Engineer: The target is a phage tail protein from Rodentibacter pneumotropicus, possibly just one domain of it, and the binder is an 85-residue minibinder.

Target sequence: MIQTYFIEFNDIFGTNSGLGGYGQKQLTWATSFIGKPIVFGSITTSLEDYHDAGVNILTKSTNTTLYWYNYEHGHPNQGLSRLQFLAIGRWK

Starting binder: NNLSNGTIRVEPFEFPFGSEAEDMSREEYRERAREFRRYFRENFPDVSMEDIVRSYEKSSDLSEEDRREIKEALREMEKIFRELQ

Modelled complex:
């Protein structure tokens, strides 16, 4: 089974708050897998100079919960960004 | 977990592979596979099958059962995308 999530946000990167912050984030899958899925994650942004951004999926992620960081290593800027996750795993 | 400072658009796409599709006719499965391929190209235009396989190769704590089933799913995805040539 495949599940996908899209999260659009307009935030300032490089703070400890919000979706643009350096803090660990989590979400719960809409349908729980019965085993640990593989997950692909990426981030896109409208900022032209945004070249040090990325997504790191944590190995502690489970069949129910995705844990990740997203980051930008430049200076704080506000822009429209989109997180995108694709998970592949056992459903039943 | 609430993502409070952005617009969340949750679009779960459920596509069964292999044994999960036992109830489908061959024709029905092929139609679903074409829909999946179109959906993937529209929503993940910069993502290759290679990128997904690398995510699998980096996964080190899968059970044997999870590893087997996910590997089967990846093989089916490769077949679906190969029909583009």
């Amino acid at each position: 089974m495949i599940q996908t999530y899209f999260i659009e946000f307009n935030d300032i990167f490089g703070t400890n708050s919000g979706l643009g912050g350096y803090g660990q984030k989590q979400l719960t899958w809409a349908t729980s897998f019965i085993g640990k899925p593989i997950v692909f994650g990426s981030i896109t942004t409208s900022l032209e100079d945004y070249h040090d951004a990325g997504v790191n999926i944590l190995t502690k992620s489970t069949n129910t919960t995705l844990y990740w960081y997203n980051y930008e290593h430049g200076h704080p800027n506000q822009g429209l960004s989109r997180l995108q996750f694709l998970a592949i795993g056992r459903w039943k | 977990n609430n993502l409070s400072n952005g617009t969340i658009r949750v679009e779960p796409f459920e596509f069964p592979f292999g044994s999960e599709a036992e109830d489908m006719s061959r024709e029905e499965y092929r139609e679903r596979a074409r829909e999946f391929r179109r959906y993937f190209r529209e929503n993940f235009p910069d993502v290759s099958m290679e990128d997904i396989v690398r995510s699998y190769e980096k996964s080190s704590d899968l059970s044997e059962e999870d590893r087997r089933e996910i590997k089967e799913a990846l093989r089916e995805m490769e077949k679906i995308f190969r029909e583009l040539q």

Where does it sit?

Analyst: A binder strand runs along the target's N-terminal strand, while three helices and their loops cover a hydrophobic patch including the target's Ile2, Ile38, Phe40 and Leu86. The target's Lys36 and Arg90 offer positive charges nearby. Every structure and binding effect here is a computed prediction, not a measurement.

Engineer: Would you expect L62Q to destabilise the complex?

Analyst: Yes, it is likely destabilised. The binder's loop residue Leu62 packs against the target's Lys36, and the mutant has no reliable pose. Polar glutamine may suit the lysine's hydrocarbon stem less well.

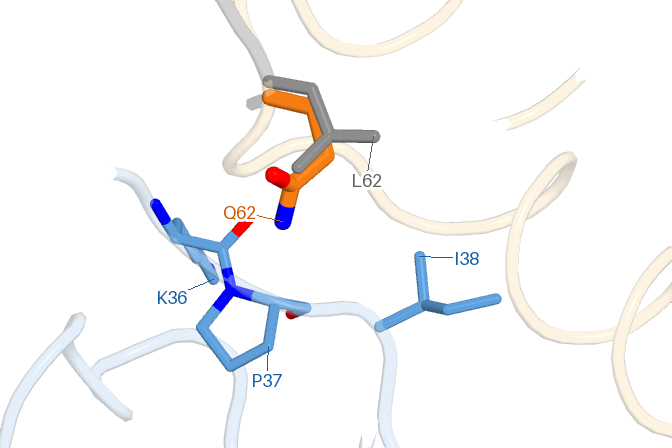
L62Q near the target's Lys36, Pro37 and Ile38, with the old side chain gray, the new one orange and target residues blue. Dashes in these pictures mark polar contacts in a single prediction; the description keeps to bonds found in a majority of the models.

Engineer: What would L62I do to binding strength?

Analyst: Probably weaken it, again with no dependable pose. Isoleucine is hydrophobic but branches nearer the backbone, so the contact with the target's Lys36 seems to depend on leucine's shape too.

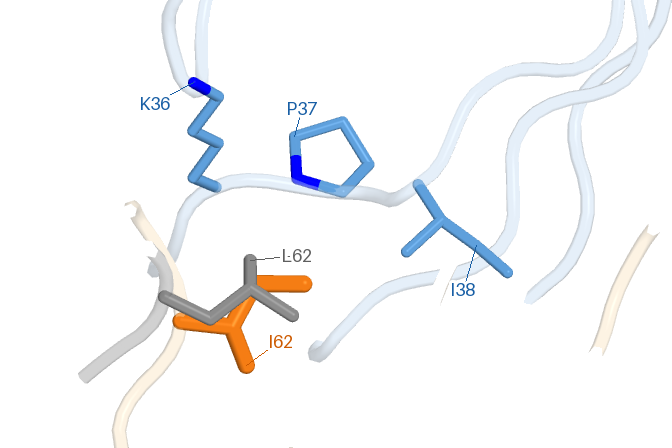
L62I beside the target's Lys36, Pro37 and Ile38.

Engineer: Does V47P reduce affinity?

Analyst: Yes, it is predicted to. The binder's Val47 rests on the target's Phe40, and the mutant's placement is uncertain. Proline restricts the backbone and may bend this loop away from the ring.

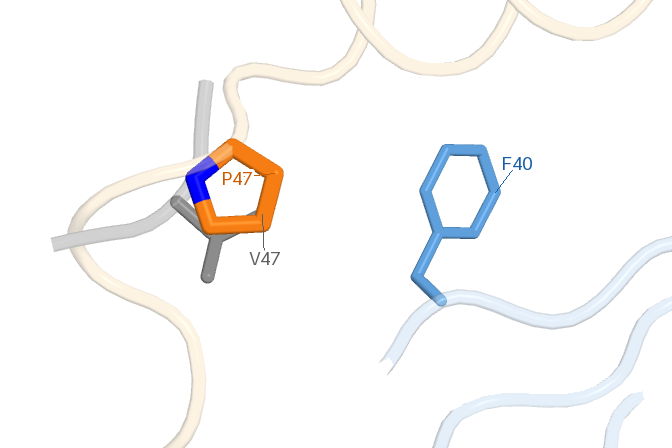
V47P with the target's Phe40.

Engineer: Is binding enhanced by D61Q?

Analyst: No, predicted binding is diminished. The binder's loop residue Asp61 forms a salt bridge with the target's Lys36, which neutral glutamine cannot do. That may matter, though no trustworthy pose is available to show it.

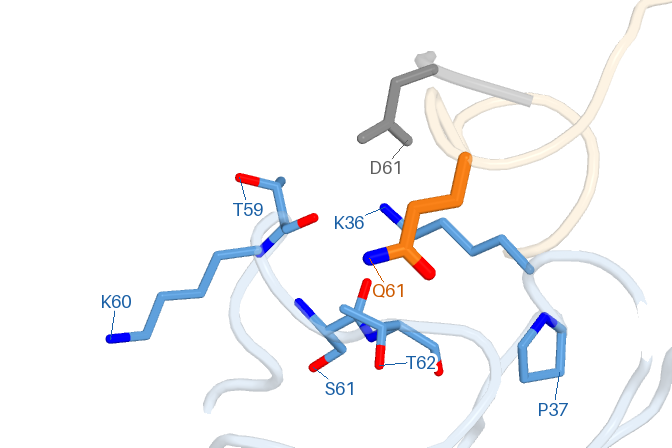
D61Q near the target's Lys36 and Pro37.

Engineer: Should I expect N5I, F17T and D46H together to boost binding?

Analyst: Yes, a boost is likely, and this mutant becomes the running best. The binder's loop residue Asn5 only grazes the target, whereas Ile5 makes a backbone hydrogen bond with the target's Asn10. Thr17 keeps the contact Phe17 makes with the target's Ile2, and position 46 has no lasting contact either way. The binder strand gains packing on the target's Tyr5, Ile7 and Leu19, although the binder's Tyr39 loses a hydrogen bond to the target's Thr4. No single substitution can be credited.

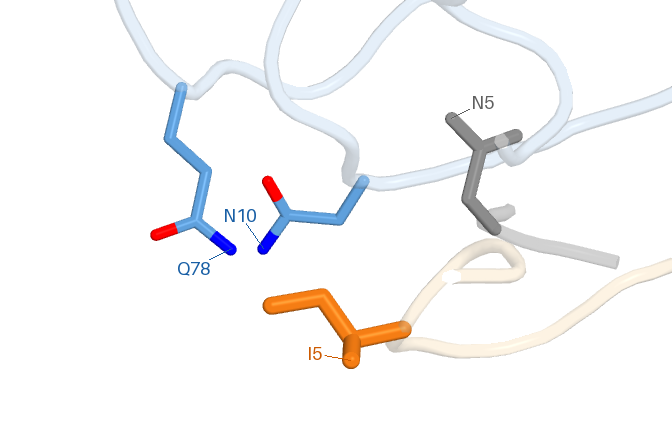
N5I with the target's Asn10 and Gln78.

Engineer: On that background, would E42W destabilise the complex?

Analyst: Yes, probably severely, leaving no reliable pose. The binder's Glu42, in the first helix, only brushes the target's Arg82. So faint a contact does not explain so large a decline.

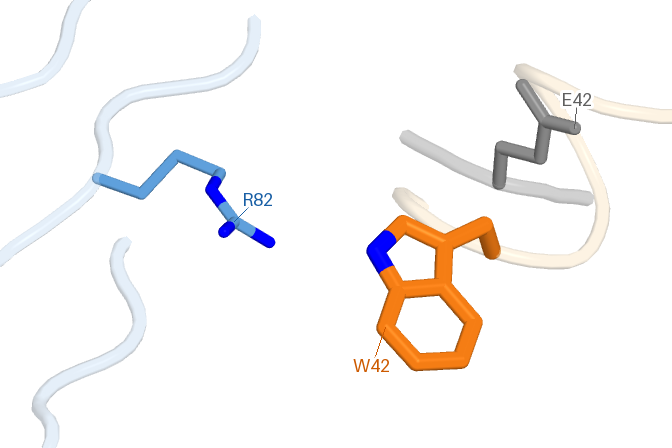
E42W with the target's Arg82.

Engineer: What would you expect from F36I?

Analyst: Probably much weaker binding. The binder's Phe36 packs from the first helix onto the target's Ile2. The mutant cannot be placed with confidence, but the smaller isoleucine plausibly leaves a gap.

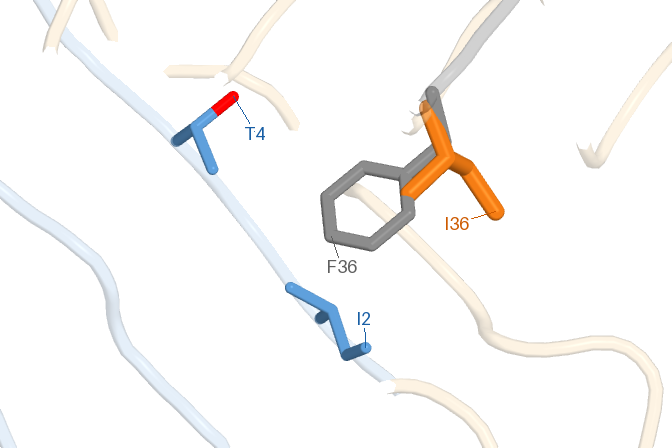
F36I near the target's Ile2 and Thr4.

Engineer: Does F40V reduce affinity?

Analyst: Yes, sharply, according to the prediction. The binder's Phe40, one helical turn along, covers the target's Leu86. The mutant's pose is uncertain, and valine may be too short to reach.

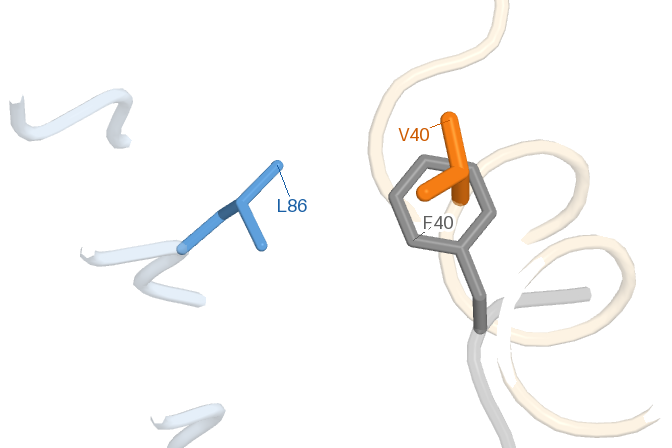
F40V with the target's Leu86.

Engineer: Is binding enhanced by F40Y?

Analyst: No, it is predicted to be diminished, though less than with valine. Tyr40 holds no steady target contact, and the binder's Val10 comes off the target's Tyr5. The two mutants suggest this spot prefers a large ring without a polar hydroxyl.

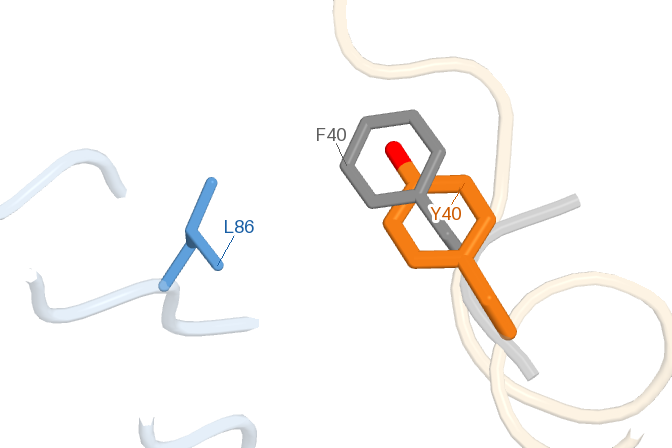
F40Y with the target's Leu86.

Engineer: Should I expect Y56W to boost binding?

Analyst: No, expect a steep decline. The binder's Tyr56, in the second helix, lies against the target's Ile38. Tryptophan gives no credible pose, perhaps because its double ring does not fit.

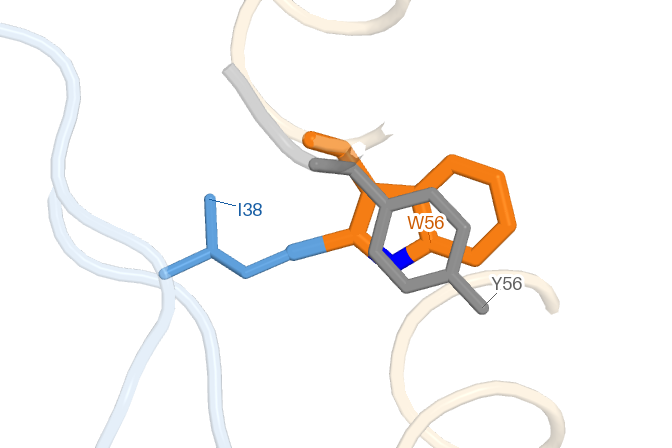
Y56W with the target's Ile38.

Engineer: Would E11Y destabilise the complex?

Analyst: Yes, that is likely. Glutamate and tyrosine at this binder strand position both pack on the target's Phe6, and the binder's Tyr39 even regains its hydrogen bond to the target's Thr4. The contacts do not account for the decline.

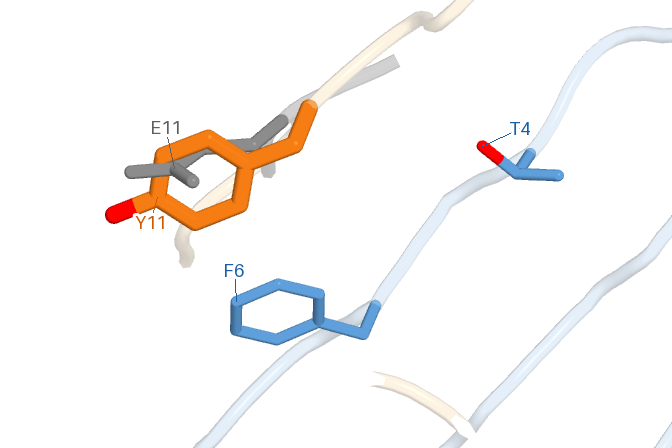
E11Y near the target's Thr4 and Phe6.

Engineer: What would I70L do to binding?

Analyst: Probably weaken it. The binder's Ile70, in the third helix, nestles against the target's Ile38, Ile88 and Gly89. Leucine keeps Ile38 but trades the others for Pro37. The binder's Asp61 regains its salt bridge, while its Val10 and Glu65 lose packing on the target's Ile7 and Arg90, respectively. Isoleucine's branching seems to fit this patch better.

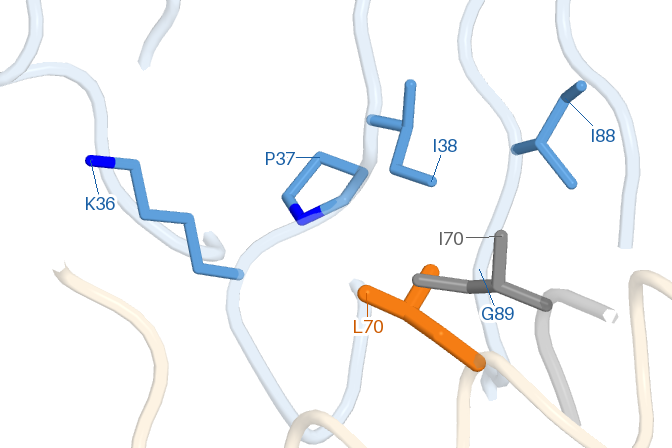
I70L among the target's Pro37, Ile38, Ile88 and Gly89.

Engineer: Do E20H, E42K and F44N together reduce affinity?

Analyst: Yes, predicted affinity falls. The binder's loop residue Glu20 hydrogen-bonds to the backbone of the target's Met1 and Trp91; histidine keeps bonds only to Trp91, while adding packing on Arg90. Lys42 has no lasting contact. The binder's Phe44 packs on the target's Thr4, Gln84 and Phe85, but asparagine keeps only Gln84. Losing that ring could be costly, though its effect is not isolated.

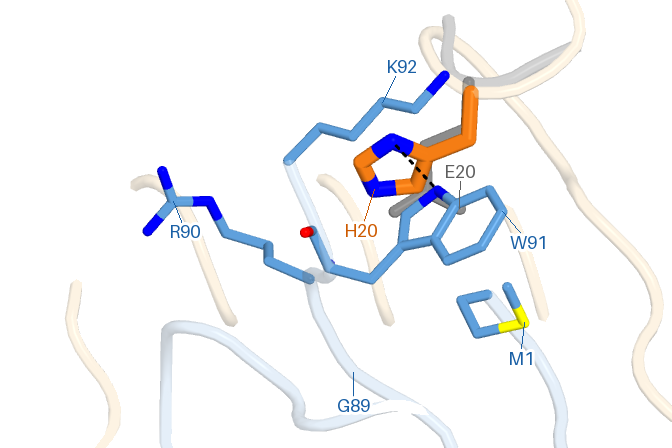
E20H with the target's Met1, Arg90, Trp91 and Lys92.

Engineer: Is binding enhanced by S4R, I8V and N43F?

Analyst: No, predicted binding is essentially unaltered, so the running best stands. The binder's Ser4 packs on the target's Asp11 and Gly18, whereas arginine merely skims Asn10. Val8 exchanges Ile8's packing on the target's Leu19 for a backbone hydrogen bond with its Glu8. In the first helix, Phe43 keeps the target's Phe6 and adds Gln84, but lacks Asn43's hydrogen bond to the target's Arg82. Gains and losses may cancel.

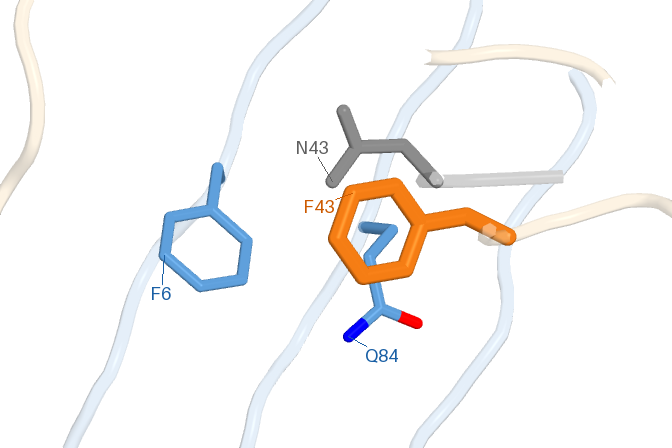
N43F with the target's Phe6 and Gln84.

Engineer: Should I expect Y39W, N43F and S55R to boost binding?

Analyst: No, expect a decline. The binder's Tyr39 has only glancing contacts, whereas tryptophan spreads over the target's Thr4, Gln84, Phe85 and Leu86. Phe43 again trades the target's Arg82 for Gln84, and Arg55 adds a hydrogen bond to the backbone of the target's Val39. However, the binder's Glu14, Phe44 and Asp51 lose packing on the target's Met1, Thr4 and Phe40, respectively. The larger side chains may displace existing contacts.

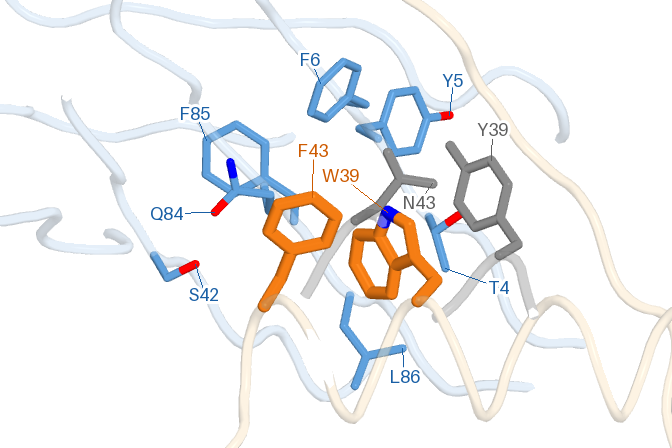
Y39W and N43F near the target's Thr4, Phe6, Gln84, Phe85 and Leu86.

Engineer: Would E20M, S60Y and E69D destabilise the complex?

Analyst: Yes, probably. Met20 keeps only packing on the target's Trp91, losing Glu20's hydrogen bonds. The binder's position 60 hardly meets the target's Lys36 as serine or tyrosine, and Asp69 adds a salt bridge to the target's Arg90. The lost hydrogen bonds are a plausible but unproven cause.

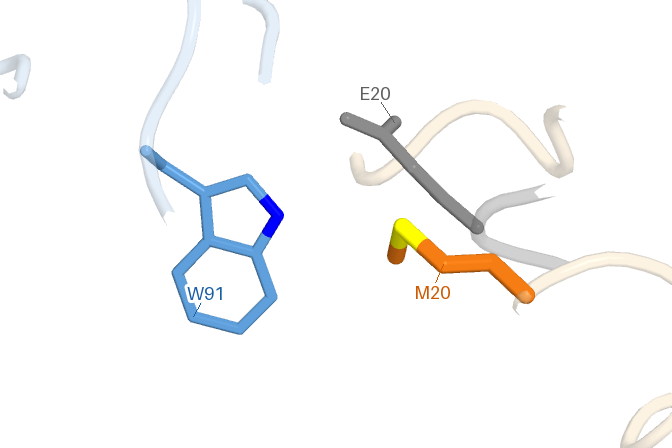
E20M with the target's Trp91.

Engineer: What would P12S do to binding strength?

Analyst: Probably strengthen it greatly, making this the new running best. The binder's Pro12 packs on the target's Tyr5 and Ala30, and serine keeps only Tyr5. Further along, the binder's Gly6 gains a backbone hydrogen bond with the target's Asn10, and its Ile8 moves from the target's Leu19 onto Glu8 and Phe9. Proline lacks a backbone NH and distorts strands, so removing it may let the two strands pair more regularly.

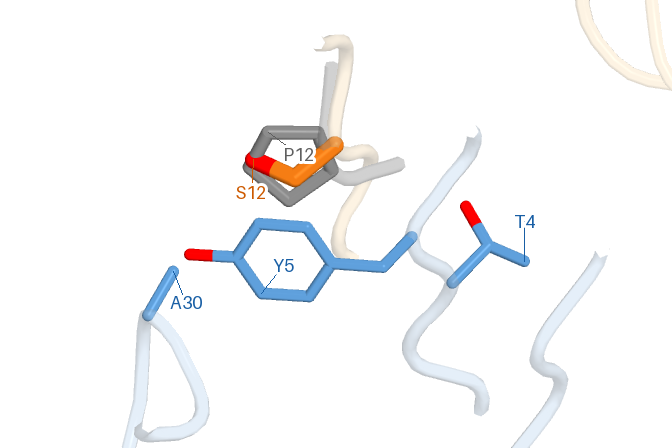
P12S near the target's Thr4, Tyr5 and Ala30.

Engineer: With that carried forward, do F44L, I52T and L74I reduce affinity?

Analyst: Yes, a large drop is predicted. Leu44 keeps the target's Thr4 and Gln84 but loses Phe85. In the second helix, Ile52 packs on the target's Leu86, whereas threonine only grazes Ile88, as does binder position 74 before and after. The binder's Tyr56 also leaves the target's Ile38. Thinner hydrophobic packing may be responsible, but the substitutions cannot be separated.

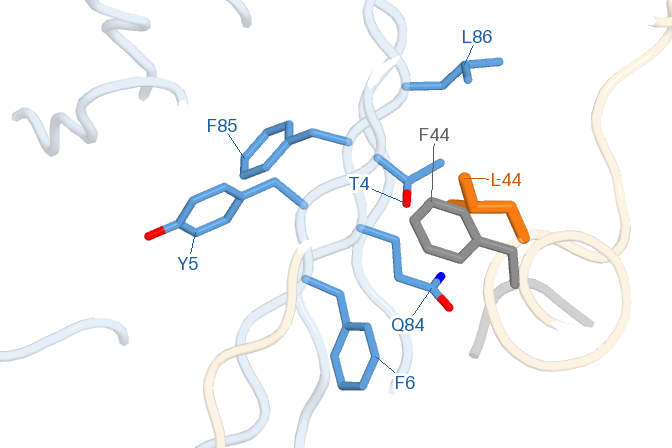
F44L among the target's Thr4, Gln84, Phe85 and Leu86.

Engineer: Is binding enhanced by R9I?

Analyst: No, predicted binding is greatly diminished. The binder's Arg9 packs on the target's Phe6 and forms a salt bridge and a backbone hydrogen bond with its Glu8. Isoleucine keeps only the backbone bond, and the binder's Ile8 loses its hold on the target's Glu8 and Phe9. Arginine's length and charge appear to anchor this end of the strand.

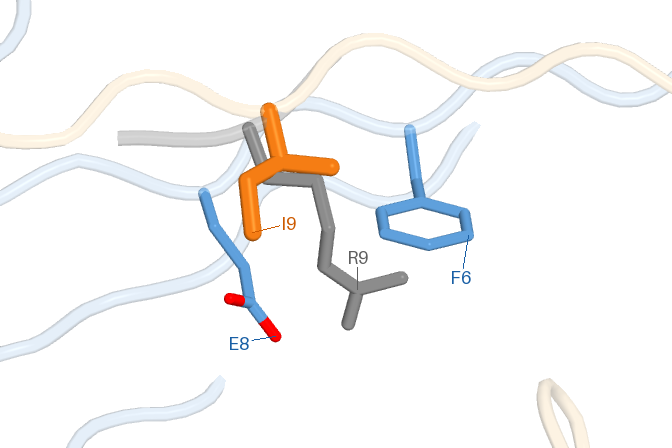
R9I with the target's Phe6 and Glu8.

Engineer: Which design is best overall?

Analyst: The one carrying N5I, P12S, F17T and D46H, predicted to bind far better than the start, with a confidently modelled interface.

Final binder: NNLSIGTIRVESFEFPTGSEAEDMSREEYRERAREFRRYFRENFPHVSMEDIVRSYEKSSDLSEEDRREIKEALREMEKIFRELQ

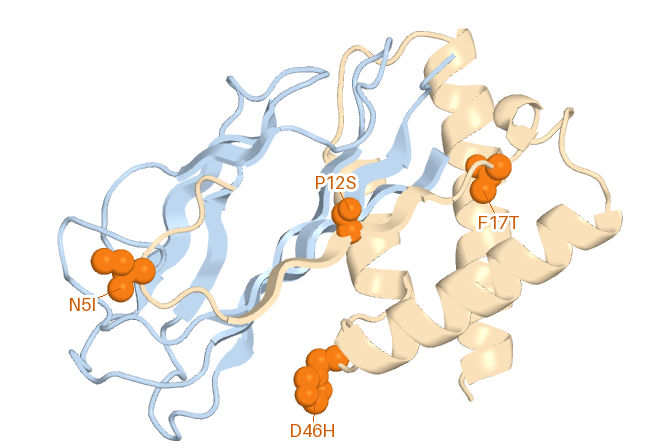
The final complex, with the target pale blue, the binder pale orange and the side chains that differ from the start as orange spheres.

Engineer: So what does this target want from a binder?

Analyst: The predictions favor a strand whose backbone pairs with the target's Ile2, Thr4, Phe6 and Glu8, with serine rather than proline at binder position 12 and arginine at 9 to meet the target's Glu8.

They also favor closely fitted hydrophobic side chains: binder Phe36 on target Ile2, Phe40 on Leu86, Val47 on Phe40, Tyr56 on Ile38, Leu62 on Lys36, and Ile70 on Ile38 and Ile88. The binder's Phe44, Ile52 and hydrogen-bonding Glu20 look worth keeping, though they change only in combinations. Acidic binder residues suit the target's Lys36 and Arg90.

The predictions disfavor shrinking the binder's Phe36 or Phe40, proline at 47, a neutral glutamine at 61, tyrosine at 11 or 40, and tryptophan at 42 or 56. Even exchanging leucine and isoleucine at 62 or 70 lowers predicted binding.